Designing a minibinder against a DUF1934 protein

A single tryptophan stands out among the strands and loops that form this site on the DUF1934 domain-containing protein of Falseniella ignava. The binder is an 80-residue helical design. Every structure and every effect on binding described here is computed, not measured.

Target: MKRQSVEVKVKQLIRYSHCDEWEVEELSCEGIYTELKSYRKIEYQDAMQRNVSLKWANDAQIDHLEIRMPEYTLQFKHQLTTQTPYMTPQGLWLLDVHTNQLAYQASSDYVSLDIAYQLSVPQGPLGEYQFQLQFNH

Starting binder: NKIEEKIKIIILAFLIGLSKSQEEDAYRAILLLLKKNAETDEEIDEEIKKFQEEHGVELNEIAIKKIKKAVKRIFELERQ

The two are predicted to dock like this:
Amino acid sequence: MKRQSVEVKVKQLIRYSHCDEWEVEELSCEGIYTELKSYRKIEYQDAMQRNVSLKWANDAQIDHLEIRMPEYTLQFKHQLTTQTPYMTPQGLWLLDVHTNQLAYQASSDYVSLDIAYQLSVPQGPLGEYQFQLQFNH
Amino acid sequence: NKIEEKIKIIILAFLIGLSKSQEEDAYRAILLLLKKNAETDEEIDEEIKKFQEEHGVELNEIAIKKIKKAVKRIFELERQ
Repeated sequence: MKRQSVEVKVKQLIRYSHCDEWEVEELSCEGIYTELKSYRKIEYQDAMQRNVSLKWANDAQIDHLEIRMPEYTLQFKHQLTTQTPYMTPQGLWLLDVHTNQLAYQASSDYVSLDIAYQLSVPQGPLGEYQFQLQFNH
Repeated sequence: NKIEEKIKIIILAFLIGLSKSQEEDAYRAILLLLKKNAETDEEIDEEIKKFQEEHGVELNEIAIKKIKKAVKRIFELERQ
């Protein structure tokens, strides 16, 4: 199986529920790409120096993707809602993660992931997100 | 209390994505700024500087940006 260092480009668009404008966050960094029979994984450090891991099935098409951070994990299931416990100074929240679109394009030497999703809690919406990640391998 | 719940949700939305080492300090800074009614960029910058010095903490630029946005949004909500 394959494991190699790659240059990862990440772009995230965020529109908070109480704001009208989209905000853009961009990152280019070194990541570790792993390809096994059953799954693929990309690991990198984000702008907050958190270790981030994306994992998905090693198939031509995917309908599920996991983003793991040190203290919580987001599960993206195409057009479905998942829940993620999230601890804050205000207490424990159950985040509803609704995936509007999970787009995946891969070739022999390229991966592109696009995730459109919304975050909410039972008390109300938090925001809309578009997460984009690409790398050559 | 719909206004209080909206404020909690606004704070939550802006704190998501911070590291845990930054999140607690950012939350405390937001509460301080609201208590002191620090609304302008100058007032917010001054109070964040004092907070960091008084508590021996260091907030990174991303956290400070999120603190400012949260505080300004909450004051806008309260004026409605």

The binder's helix 1 lies against target W93, Y86 and L126, helix 2 passes target P89, and helix 4 reaches target Y16 and H18. Replacements always refer to the binder, and each variant is compared with the incumbent, the best design so far.

1. L15A+L18E+E23D scores far below the starting design. Originally, binder L15 in helix 1 grazes target Y86, L18 in the following loop rests on target M48, and E23 in helix 2 hydrogen-bonds to that same tyrosine. The variant has no reliable pose, so its contacts cannot be read. A carboxylate is a poor partner for methionine, but any of the three replacements could be responsible.

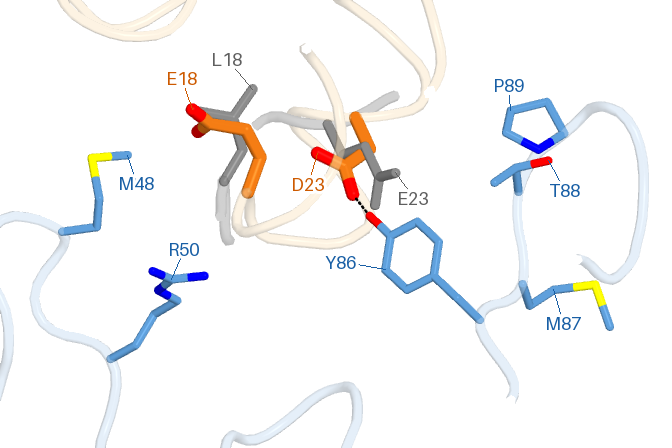
E23D and L18E near target M48, Y86 and P89, with old side chains gray, new ones orange and target residues blue. The close-ups each come from a single predicted structure, whose polar contacts are dashed; the text counts only contacts that most of the models share.

2. With I9V+K69N, predicted affinity is essentially unchanged. The smaller valine in helix 1 still touches target Q123. In helix 4, asparagine trades the lysine's salt bridge to target E23 for a hydrogen bond, suggesting that the charge is dispensable.

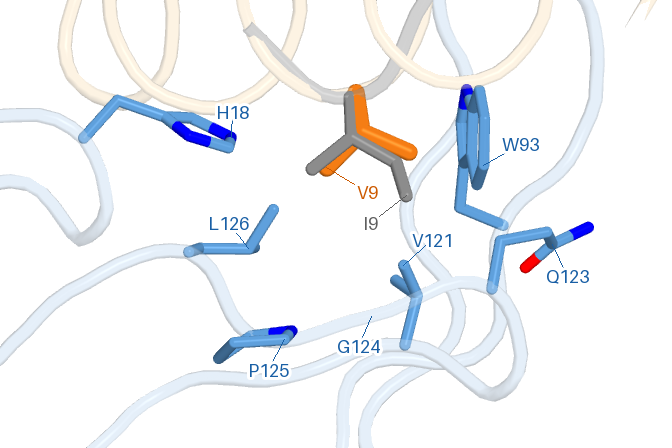
I9V beside target W93, Q123 and L126.

3. L12I+L15G+R73D comes out level in the prediction. In helix 1, isoleucine keeps the leucine's contacts with target Y86, W93 and L126, and the glycine backbone hydrogen-bonds to Y86. In helix 4, aspartate bonds to target H18, whose backbone the arginine held. New backbone bonds from binder I16 to target R50 and Y72 may offset contacts lost elsewhere.

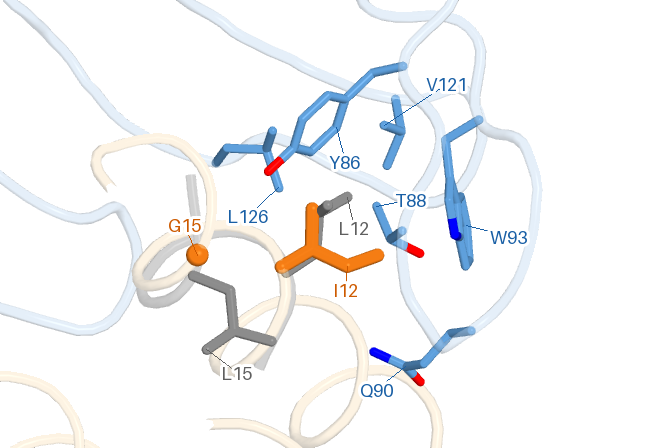
L12I and L15G with target Y86, W93 and L126.

4. Computed binding holds steady with I11M+N60F+R73Q. Methionine in helix 1 only brushes target Q90, as isoleucine did, and phenylalanine in the loop before helix 4 takes over the asparagine's contact with target M48. Glutamine preserves the arginine's hydrogen bond to the target H18 backbone, which needs a donor but no charge.

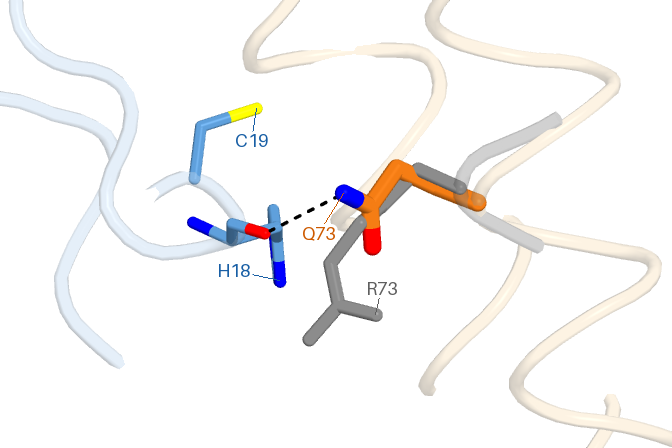
R73Q next to target H18 and C19.

5. K8A+L12P+N60H is predicted to destabilize the complex. Alanine in helix 1 loses the lysine's packing and backbone hydrogen bond with target Q90. Proline keeps target W93 and meets T88, but leaves Y86 and L126, and it may also distort the helix. These losses plausibly outweigh the histidine's new hydrogen bond to the target A47 backbone.

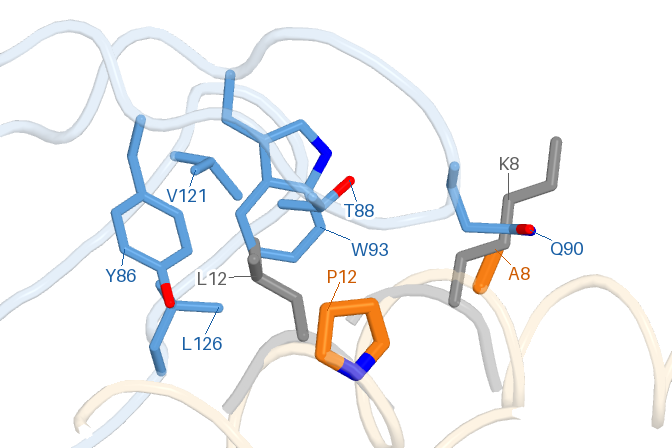
L12P and K8A among target Y86, Q90, W93 and L126.

6. For L18K+E24R, predicted affinity falls sharply. Lysine still lies on target M48, while arginine in helix 2 loosens the glutamate's contact with target P89. Such modest contact changes do not explain the size of the drop. Both variants that put a charge at binder position 18 fare very poorly, however, so the methionine probably favors a nonpolar neighbor there.

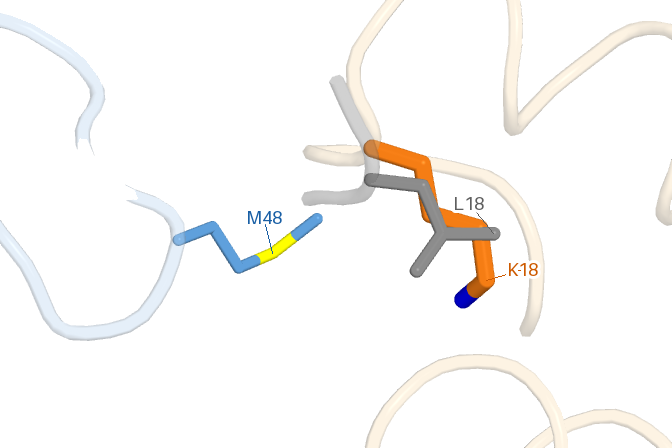
L18K against target M48.

7. K20R+E23D+E24K scores about the same as the incumbent. All three sit in helix 2. Arginine keeps the lysine's contacts with target E71 and M87 and adds a backbone hydrogen bond to E71. The shorter aspartate loses the bond to target Y86, while it and the new lysine still touch P89. Tolerance of these last two replacements strengthens the suspicion that binder position 18 drives the earlier large drops.

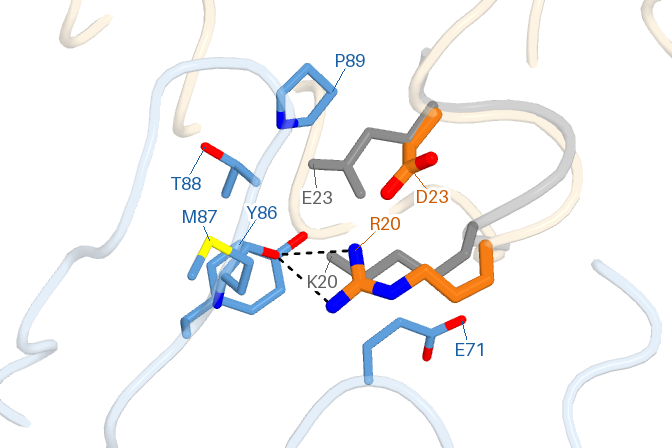
K20R and E23D near target E71, Y86, M87 and P89.

8. E5L+F14L comes out ahead in the prediction and becomes the incumbent. Both lie in helix 1. Leucine 5 settles on target Q123, which the glutamate hardly reached, and leucine 14 touches target Y16 and H18, where phenylalanine engaged only Y16. Broader nonpolar packing is a reasonable explanation, though the two contributions cannot be separated.

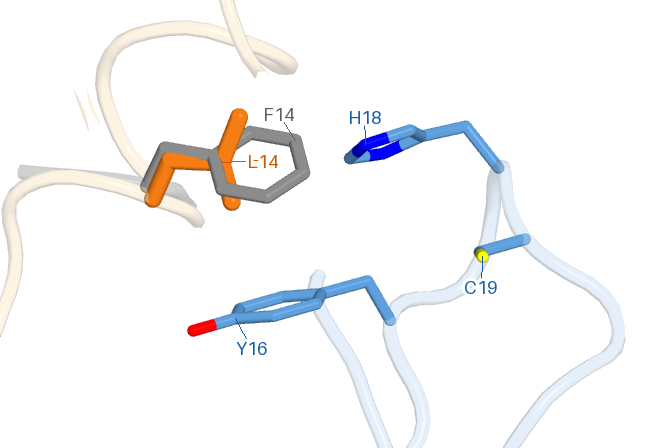
F14L with target Y16, H18 and C19.

9. K8R+K66R leaves computed binding about where it is. Arginine 8 retains the lysine's contacts with target Q90 and W93 and adds a hydrogen bond to the Q90 backbone. In helix 4, arginine 66 keeps the bond to target Y16 and gains a salt bridge to E25. The extra polar contacts may do little more than replace interactions with water.

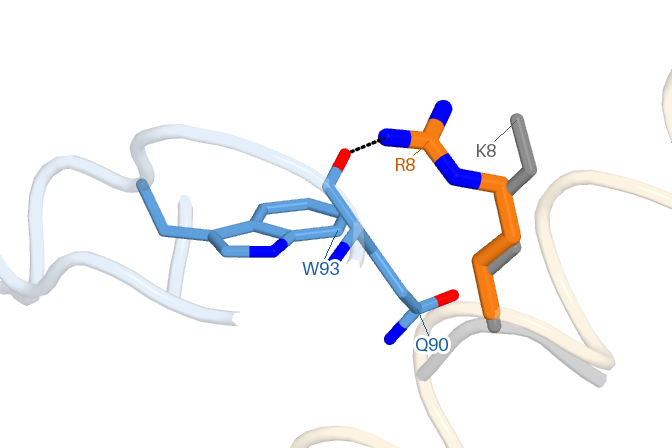
K8R beside target Q90 and W93.

10. Predicted affinity falls with L12I+E24A+R73T. This time isoleucine 12 touches only target T88 and W93, giving up the leucine's contacts with Y86, V121 and L126. Threonine 73 largely withdraws from target H18 and C19, and position 24 remains marginal at target P89. Lost hydrophobic packing is a likely contributor, but variant 3 tolerates L12I, so its effect appears to depend on the surrounding residues.

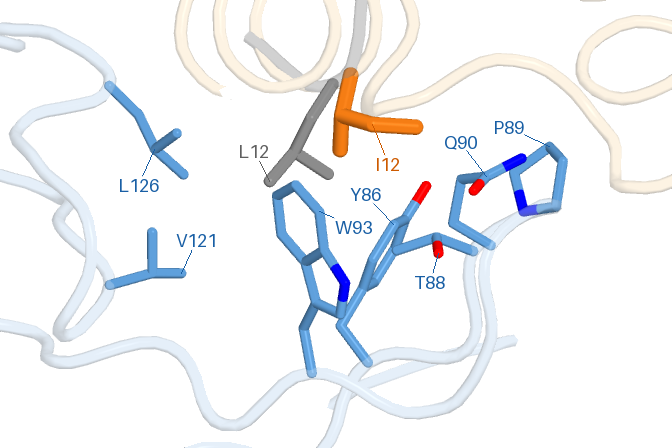
L12I among target Y86, T88, W93, V121 and L126.

11. K8R+I9L+N60H is predicted to stabilize the complex, and all three replacements are carried forward. Where isoleucine 9 touched only target Q123, leucine also reaches W93, G124 and L126, perhaps because branching farther from the backbone fits this hydrophobic surface. Histidine 60 stays on target M48 and adds a hydrogen bond to the A47 backbone, while arginine 8 repeats the lysine's contacts. The leucine is an appealing explanation, but it is not tested alone.

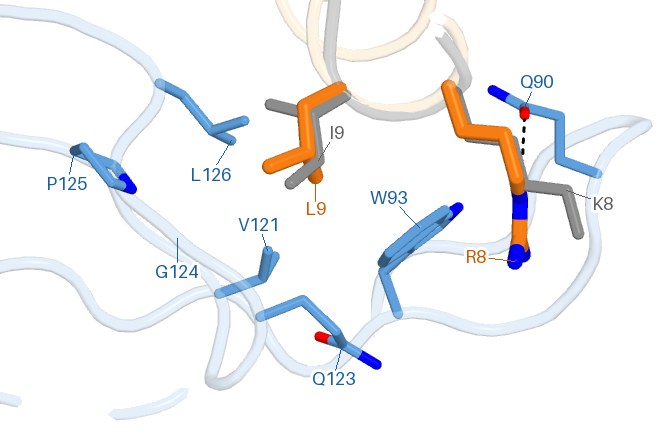
I9L and K8R with target Q90, W93, Q123, G124 and L126.

12. I62R+K66R scores below the new incumbent. Both helix 4 arginines form salt bridges with target E25, and arginine 62 also bonds to the target E26 backbone. In exchange, position 62 leaves target M48 and position 66 loses its hydrogen bond to target Y16. Two cations sharing one carboxylate may not repay those losses.

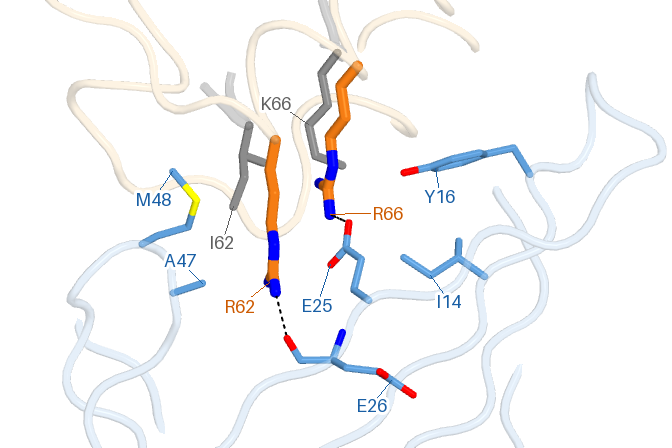
I62R and K66R around target Y16, E25, E26 and M48.

13. Computed binding goes down steeply with L9A+Y27M. Alanine gives up the leucine's packing on target W93, Q123 and G124 and only skims P125 and L126. Its neighbor, binder R8, also loses target Q90. Methionine in helix 2 retains the tyrosine's contacts with target P89 and Q90, so the missing bulk at position 9 is the likelier cause.

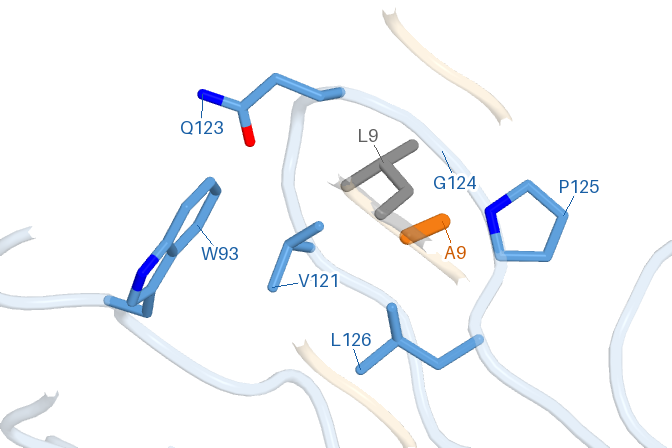
L9A facing target W93, Q123, P125 and L126.

14. I62R+L77V makes no clear difference to predicted affinity. Here arginine 62 forms the salt bridge with target E25 while keeping the isoleucine's contact with M48, which may be why it is tolerated. Position 77, farther along helix 4, has no lasting contact with the target as either residue.

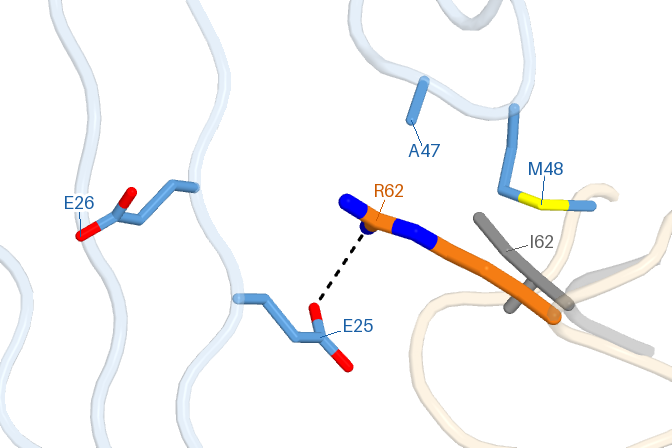
I62R with target E25, A47 and M48.

15. I62R+K66R+R73M scores on a par with the incumbent. The arginines again turn to target E25 at the expense of M48 and Y16. Methionine 73 leaves target H18 and lies against Y16, and binder K69 gains a salt bridge to target E21. These additions might compensate, though the contacts do not clearly account for the difference from variant 12.

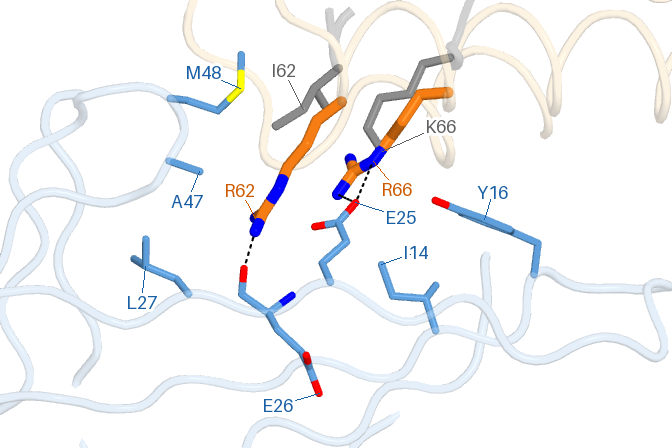
I62R and K66R near target Y16, E25, E26 and M48.

16. H60A+I62L comes out behind in the prediction. Alanine removes both the histidine's hydrogen bond to target A47 and its packing on M48, whereas leucine 62 touches M48 as isoleucine did. Losing the histidine seems the more likely cause, although binder L14 also slips off target Y16 and H18.

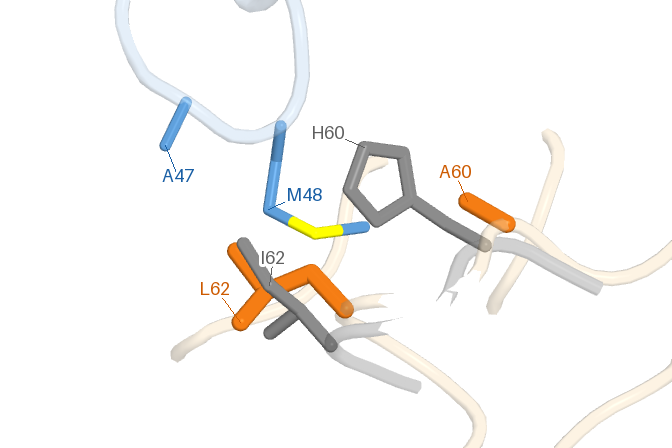
I62L and H60A beside target A47 and M48.

17. With E58K+I62R+K66R, computed binding goes down. Loop position 58 makes no stable target contact before or after the charge reversal. The arginines once more pair with target E25 and abandon M48 and Y16, reinforcing the inference that this exchange brings no net benefit.

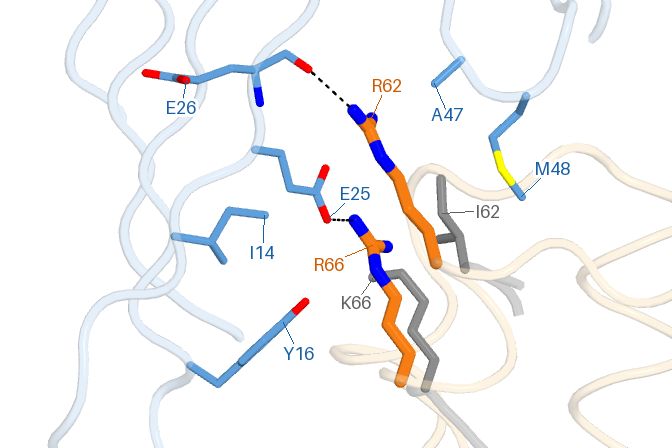
I62R and K66R with target Y16, E25, E26 and A47.

The best design is variant 11, which carries E5L+K8R+I9L+F14L+N60H. It scores above the start, and its interface is predicted with confidence.

Final binder: NKIELKIRLIILALLIGLSKSQEEDAYRAILLLLKKNAETDEEIDEEIKKFQEEHGVELHEIAIKKIKKAVKRIFELERQ

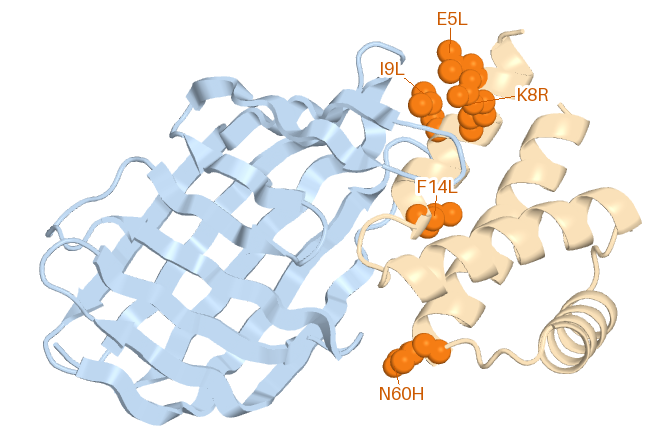
The final complex, with the target pale blue, the binder pale orange and side chains that differ from the start as orange spheres.

The predictions favor a well-filled hydrophobic face on binder helix 1. Leucines at 9 and 12 cover target W93, Y86, V121 and L126, flanked by leucine 5 on target Q123 and leucine 14 on target Y16 and H18. Lysine or arginine at binder position 8 serves target Q90. Around target M48, the preferred arrangement is nonpolar residues at binder positions 18 and 62, with histidine at 60 bonding to the target A47 backbone.

Since replacements are always tested in groups, these individual preferences remain inferences. The predictions argue against charge at binder position 18, alanine at 9 or 60, and proline at 12. Polar positions such as the binder's 23, 69 and 73 appear more forgiving, and extra salt bridges to target E25 bring no predicted gain, especially when they displace existing contacts with target M48 and Y16.